# A nanobody against an Oceanithermus glutaredoxin domain

The starting design was a 115-residue nanobody that lay against two helices and the neighboring loops of a glutaredoxin domain-containing protein from Oceanithermus.

Target: MNPPEVVLLTAPGCRRSERVRRAFKRAGLPFRELPLDDPEGARIAAEHRILASPGILVCGQPVGVFELFPECRFDPARLAARLKEVAPC

Starting nanobody: EVQLVESGGGLVQAGESLRLSCAASGSLSGPYSAGWYRQPPGKQREGVAAIYILDVTYYAESVKGRFAISKANAKNTVYLQMNSLRPEDTAVYYCKVYYGGDSYWGQGTQVTVSS

Backbone model:
């Protein structure tokens, strides 16, 4: 069994990347961080046409930052709904 | 730092039930995710169940309908209810907690199911 994987694609020094990382950590969410300057991060971004940091993928499917951060605040209920939607991955 | 202690393992006959507990000590003062993993004899460790944010749960196909993961947040304790146990459920069971950007593992508890 592979539980749903949340991937955060980040850029060094990017304030929005840091904000999303912090929100995920505070929520107790397991996630894998891949910098966009890492070959695997760059490949995933190109595959999904992710043009800006941060990128978020749930079970390999891109999720918009605005979808999870309405009014610029993390809404864990929206992420939980997306996690339920993609099961099983 | 978080330390996890599993309990509730033992020897049972097929068809019986066990409840595993994973008590967290230390500073769990906010949301966390948790999971149960098992390592059968001579095999790699495999995921059994997970409970993510807002109590979204996931189960291995082989345990769906028989096992249930839950949390008692007031006690910082994670449970695995294991019903209708089978000999192939025999394994060392490990608790994992994800909190504050870090992962923590327990020491494991043995579950042995005889036919």

Numbering is sequential along each chain, not by an antibody scheme. CDR2 supplied most of the interface, with I53 resting on a hydrophobic patch formed by the target's A27, L29, P76, L79 and L83. CDR1 hydrogen-bonded to the backbone of target G28, and Y98 of CDR3 lay over target G28, L29 and P30.

None of these nanobodies was made or assayed, so all structures and binding effects are predictions. Each mutant was built on, and compared with, the best design so far, called the template.

## The CDR2 face and the CDR1 backbone

Y to E at position 58, in CDR2, was predicted to weaken binding greatly. The tyrosine had packed against target P4, L83 and A87 and hydrogen-bonded to the L83 backbone. The mutant had no reliable pose, perhaps because a charged carboxylate suited this nonpolar surface poorly.

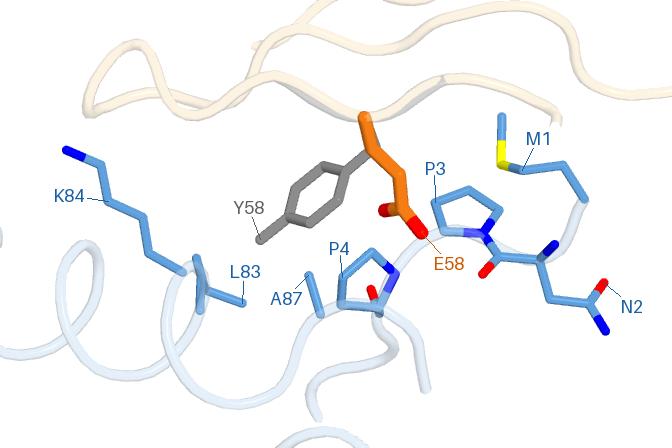
Y to E at position 58, overlaid on the template's pose, with the old side chain gray, the new one orange and target residues including P4, L83 and A87 blue. These views use one predicted model apiece and draw its polar contacts as dashes; the discussion ignores those that don't recur across predictions.

Y to F at position 58 was favored by the calculation and became the template. Phenylalanine gave up the hydrogen bond but kept the packing, suggesting that the ring mattered more than the hydroxyl. Elsewhere, binder G47 gained a backbone hydrogen bond with target M1, while binder Y98 lost contact with target G28 and L29.

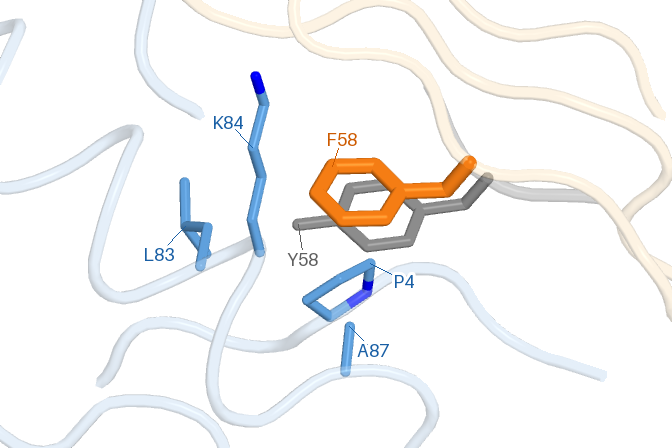
Y to F at position 58, beside target P4, L83 and A87.

S to I at position 33, in CDR1, was computed to be highly unfavorable. Serine had packed on target P30 and hydrogen-bonded to G28, partly backbone to backbone. No dependable pose emerged with isoleucine, which lacks a hydroxyl and may have been too bulky for so close an approach.

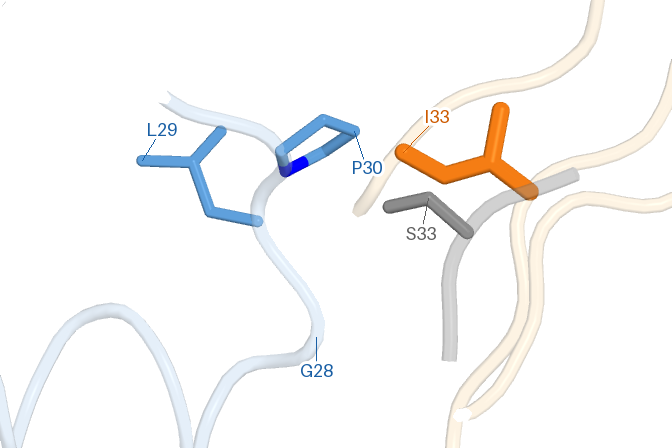
S to I at position 33, near target G28, L29 and P30.

The calculation disfavored L to Y at position 54, in CDR2. The ring reached the same target residues as leucine, P76, A77 and A80, while neighboring I53 lost target A27. The extra bulk apparently bought nothing on this shallow helix surface.

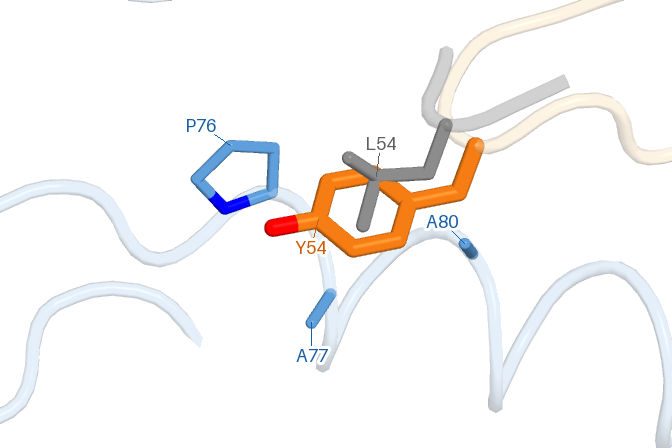
L to Y at position 54, against target P76, A77 and A80.

## Around the target's K25 to P30 segment

G to K at position 101, in CDR3, was predicted to weaken binding sharply. Glycine had only grazed target K25, and the mutant could not be placed with confidence. Repulsion between the lysines or lost loop flexibility could be responsible.

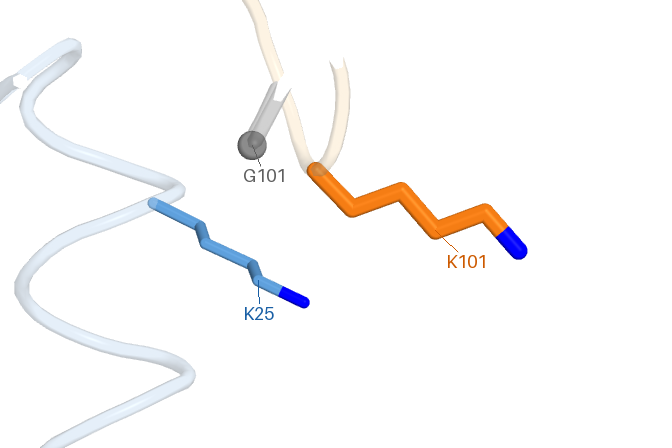
G to K at position 101, near target K25.

P to G at position 31, in CDR1, was predicted to strengthen binding and was carried forward. Proline had packed on target A27, whereas glycine formed a backbone hydrogen bond with target R26. Glycine has the amide hydrogen that proline lacks, and its flexibility probably let the backbones meet. Binder F58 also gained target P3, although G47 and Y52 lost hydrogen bonds near the target's N terminus and A50 lost P3.

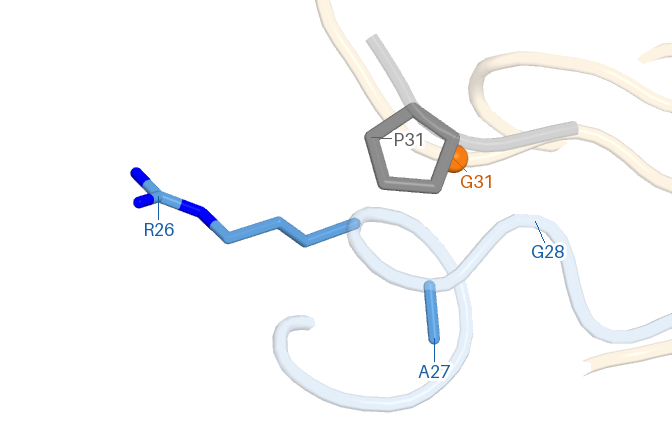
P to G at position 31, beside target R26, A27 and G28.

G to R at position 101 was strongly disfavored by the calculation. As with lysine, the slight contact with target K25 gave way to an uncertain pose, consistent with a long, positive side chain fitting badly here.

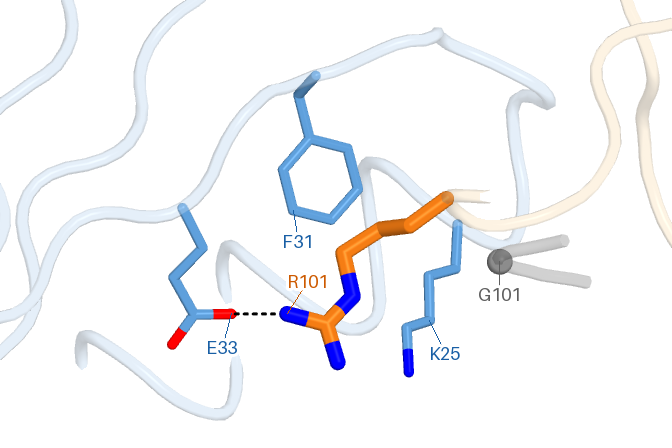
G to R at position 101, near target K25, F31 and E33.

L to E at position 54, together with Y to H at position 98, was computed to be favorable, giving a new template. Glutamate still packed on target P76, A77 and A80, and histidine, like tyrosine, on target P30. The unchanged contacts did not explain the gain, and neither mutation could be credited alone.

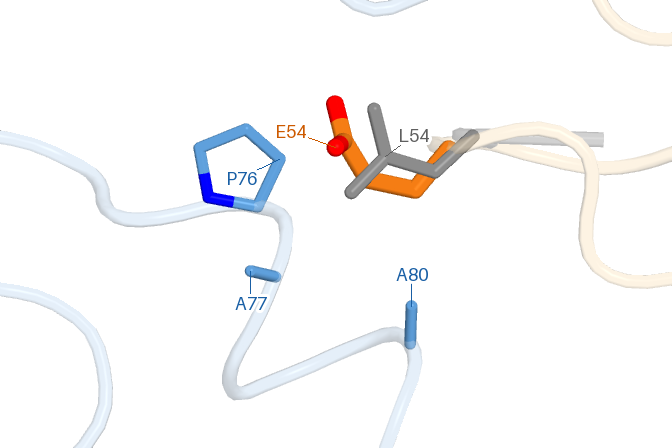
L to E at position 54, against target P76, A77 and A80.

## CDR2 and CDR1, from the target's N terminus to its helices

Y to R at position 52, in CDR2, was computed to be very unfavorable. Tyrosine had packed against target P3 and P30, as aromatic rings often do with prolines. Arginine only brushed target L29, and the nanobody shifted, taking I53 off target L79 and L83 and E54 off target A77.

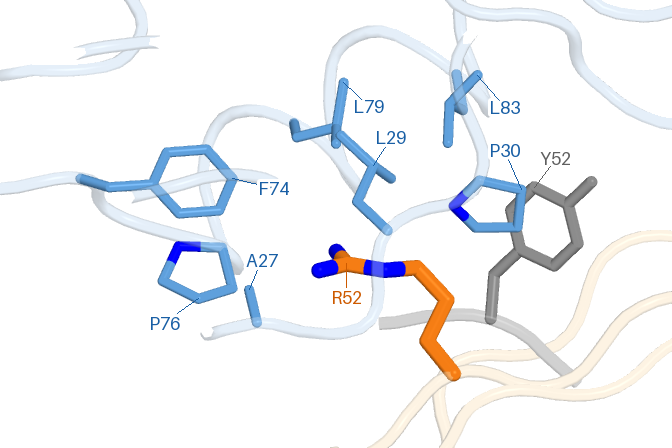
Y to R at position 52, with target L29, P30, L79 and L83.

G to L at position 31 was predicted to weaken binding substantially. In the template, glycine had backbone hydrogen bonds with target R26 and G28. Leucine traded these for packing on A27, and binder I53 lost target A27 and L83. A side chain here seemed to hold the backbones apart.

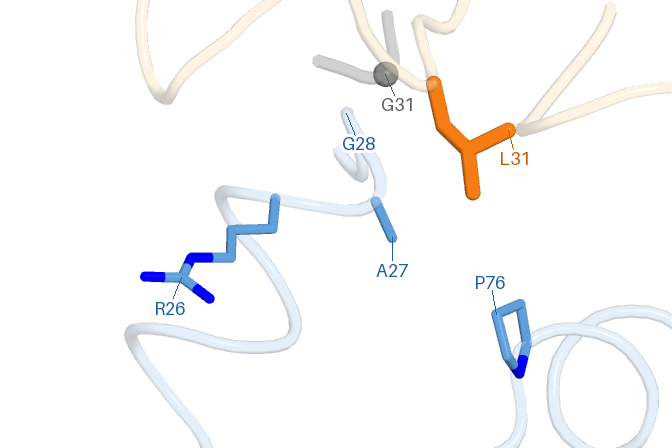
G to L at position 31, near target R26, A27 and G28.

Y to W at position 59, in CDR2, left predicted binding essentially unchanged, and the template stayed. Either ring made only glancing contact with target M1, so the larger one had little to gain.

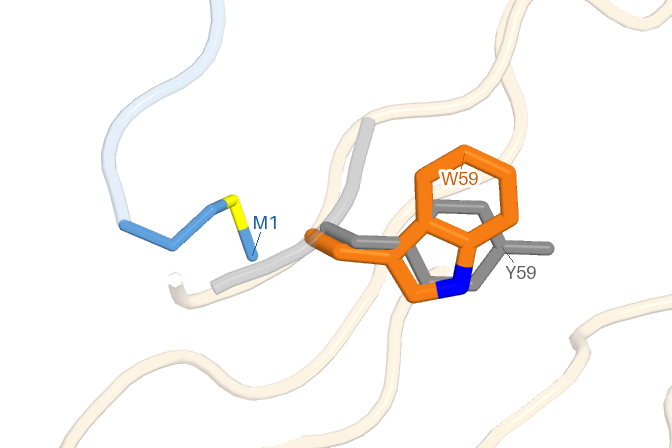
Y to W at position 59, near target M1.

Y to R at position 52, combined with Y to F at position 59, was computed to be about neutral and was not kept. This time arginine packed on target P3 and P30 as tyrosine had, while F59 remained at the margin of target M1. The contacts did not reveal why arginine fared so differently in this pairing, but the ring at 52 was evidently not indispensable.

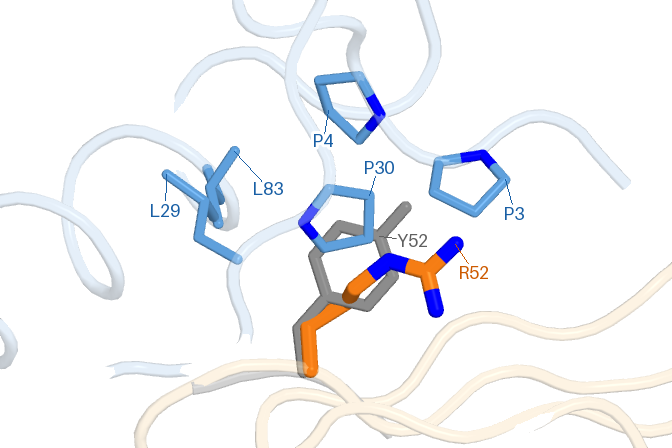
Y to R at position 52, with target P3, P4 and P30.

## The basic rim and the hydrophobic patch

The calculation favored G to S at position 30, in CDR1, paired with G to E at position 100, in CDR3, and this mutant became the template. Serine packed on target R26, which glycine had scarcely reached. Glutamate lay loosely by target K25 and R26, where glycine had skimmed only K25. Added packing or charge attraction may have helped, though no salt bridge appeared and binder G31 lost its bond to target G28.

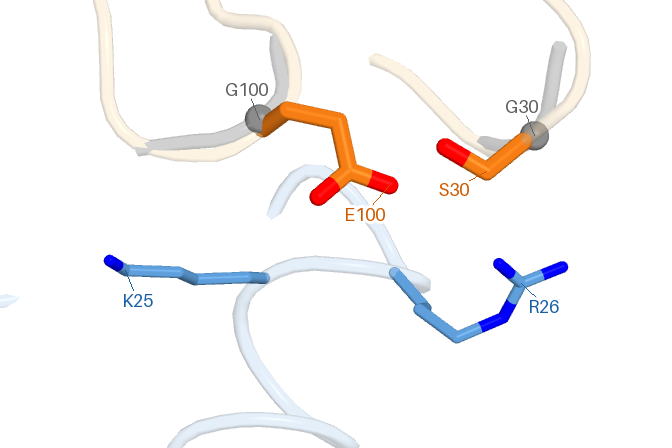
G to S at position 30 and G to E at position 100, near target K25 and R26.

E to I at position 54, with F to W at position 58, was heavily disfavored by the calculation. Isoleucine kept target P76 and A77 but lost A80. Tryptophan left target A87, packing along M1 to P4 and hydrogen-bonding to the N2 backbone. Binder D55 gained a salt bridge with target K84, but I53 lost target A27 and L83, so the new polar contacts may have come at the expense of central packing.

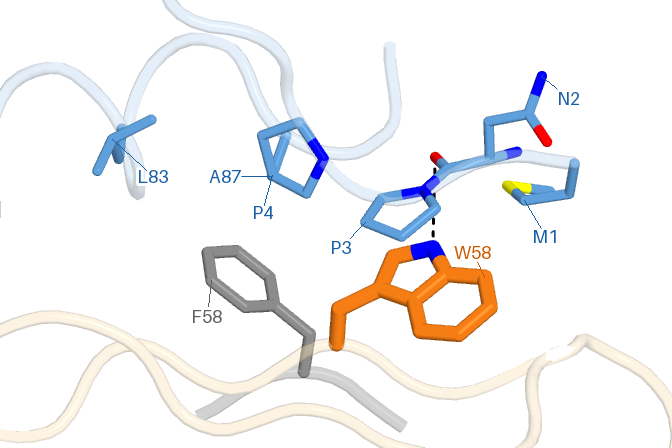
F to W at position 58, with target M1, N2, P3, P4 and A87.

I to F at position 53, in CDR2, was predicted to weaken binding. The ring kept isoleucine's contacts with target A27, L29, L79, A80 and L83 and added P76. However, binder E54 lost target P76 and A77, as though the larger residue had propped the loop away from the helix.

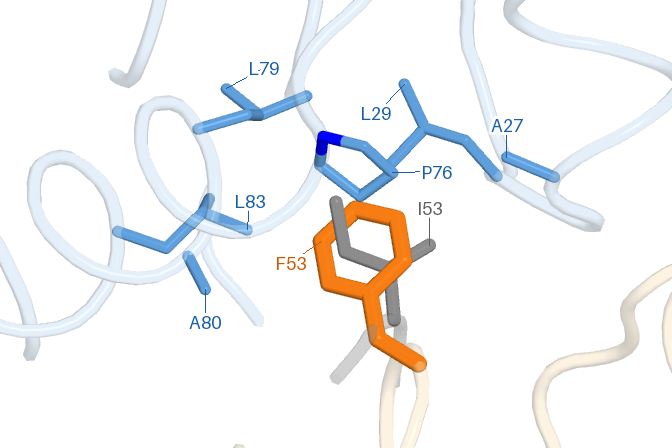
I to F at position 53, against target A27, L29, P76, L79, A80 and L83.

F to M at position 58 was computed to be unfavorable. Methionine retained target P4 and A87 and reached P88, but let go of M1 and P3. A flexible chain probably covered the target's N terminus less well than a flat ring.

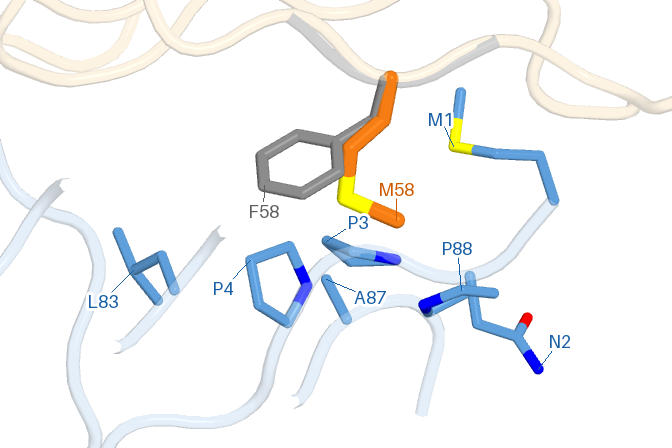
F to M at position 58, with target M1, P3, P4, A87 and P88.

## The edges of the interface

Y to S at position 59, together with G to L at position 101, was predicted to weaken binding markedly. Serine, like tyrosine, hardly met target M1. Leucine went beyond glycine's slight contact to pack on target K25 and F31, while binder F58 lost target M1 and P3. Either mutation could be responsible, but the outcome suggested that the trouble at 101 might extend beyond charge.

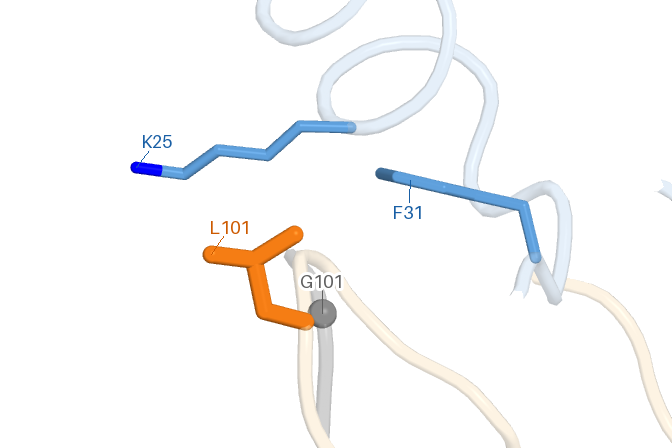
G to L at position 101, beside target K25 and F31.

G to F at position 31 was computed to be severely unfavorable. Glycine had hydrogen-bonded to the backbone of target R26, and the mutant found no convincing pose. As with leucine, there was probably too little room.

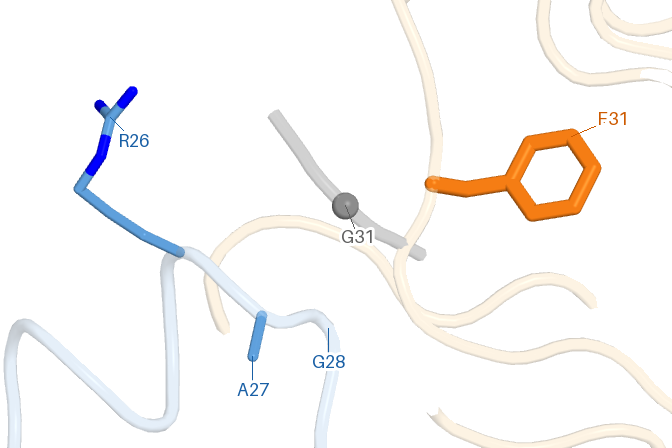
G to F at position 31, overlaid on the template's pose, near target R26, A27 and G28.

Y to L at position 32, in CDR1, with E to L at position 54, was disfavored by the calculation. Position 32 still only skirted target A27 and G28, and position 54 still packed on target P76, A77 and A80. Small contact shifts elsewhere offered no clear explanation, and the accompanying mutation obscured the effect of restoring leucine at 54.

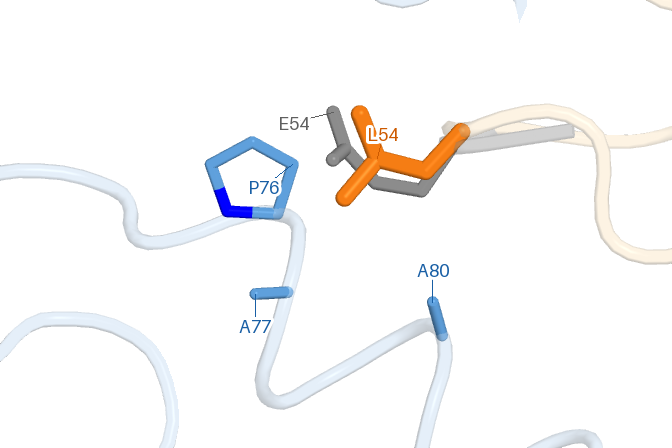
E to L at position 54, against target P76, A77 and A80.

## The interface as a whole

The best design carried S30, G31, E54, F58, H98 and E100. It had a confidently modelled interface and was predicted to bind far better than the starting nanobody.

Final nanobody: EVQLVESGGGLVQAGESLRLSCAASGSLSSGYSAGWYRQPPGKQREGVAAIYIEDVTFYAESVKGRFAISKANAKNTVYLQMNSLRPEDTAVYYCKVHYEGDSYWGQGTQVTVSS

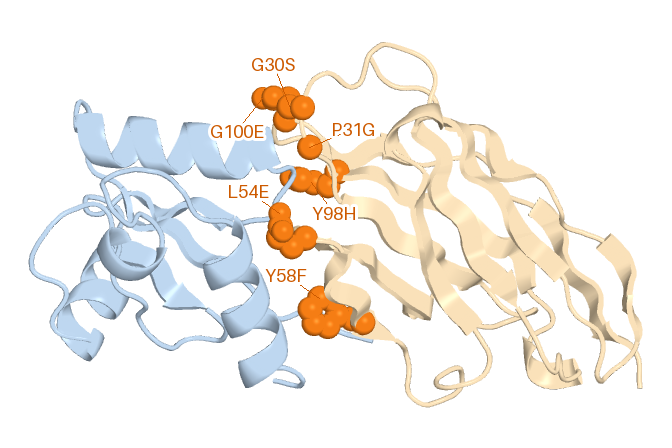
The final complex, with the target pale blue, the nanobody pale orange and the side chains that differ from the start as orange spheres.

The predictions favored a nonpolar center built on CDR2. They preferred isoleucine to phenylalanine at 53, on the patch around target L29, L79 and L83, and phenylalanine to tyrosine, methionine or glutamate at 58, over target M1, P3, P4 and A87. Tyrosine at 52 was the safer partner for target P3 and P30, while 59 tolerated different aromatic rings.

In CDR1, the calculations favored small residues that let the backbone reach target R26 and G28: glycine at 31 and serine at 33. E54 with H98, and S30 with E100 beside the target's basic rim, were supported only as pairs.

The changes to avoid, on these predictions, were bulky side chains at 31, 33 and 101, aromatic rings at 53 or 54, and positive charge next to target K25.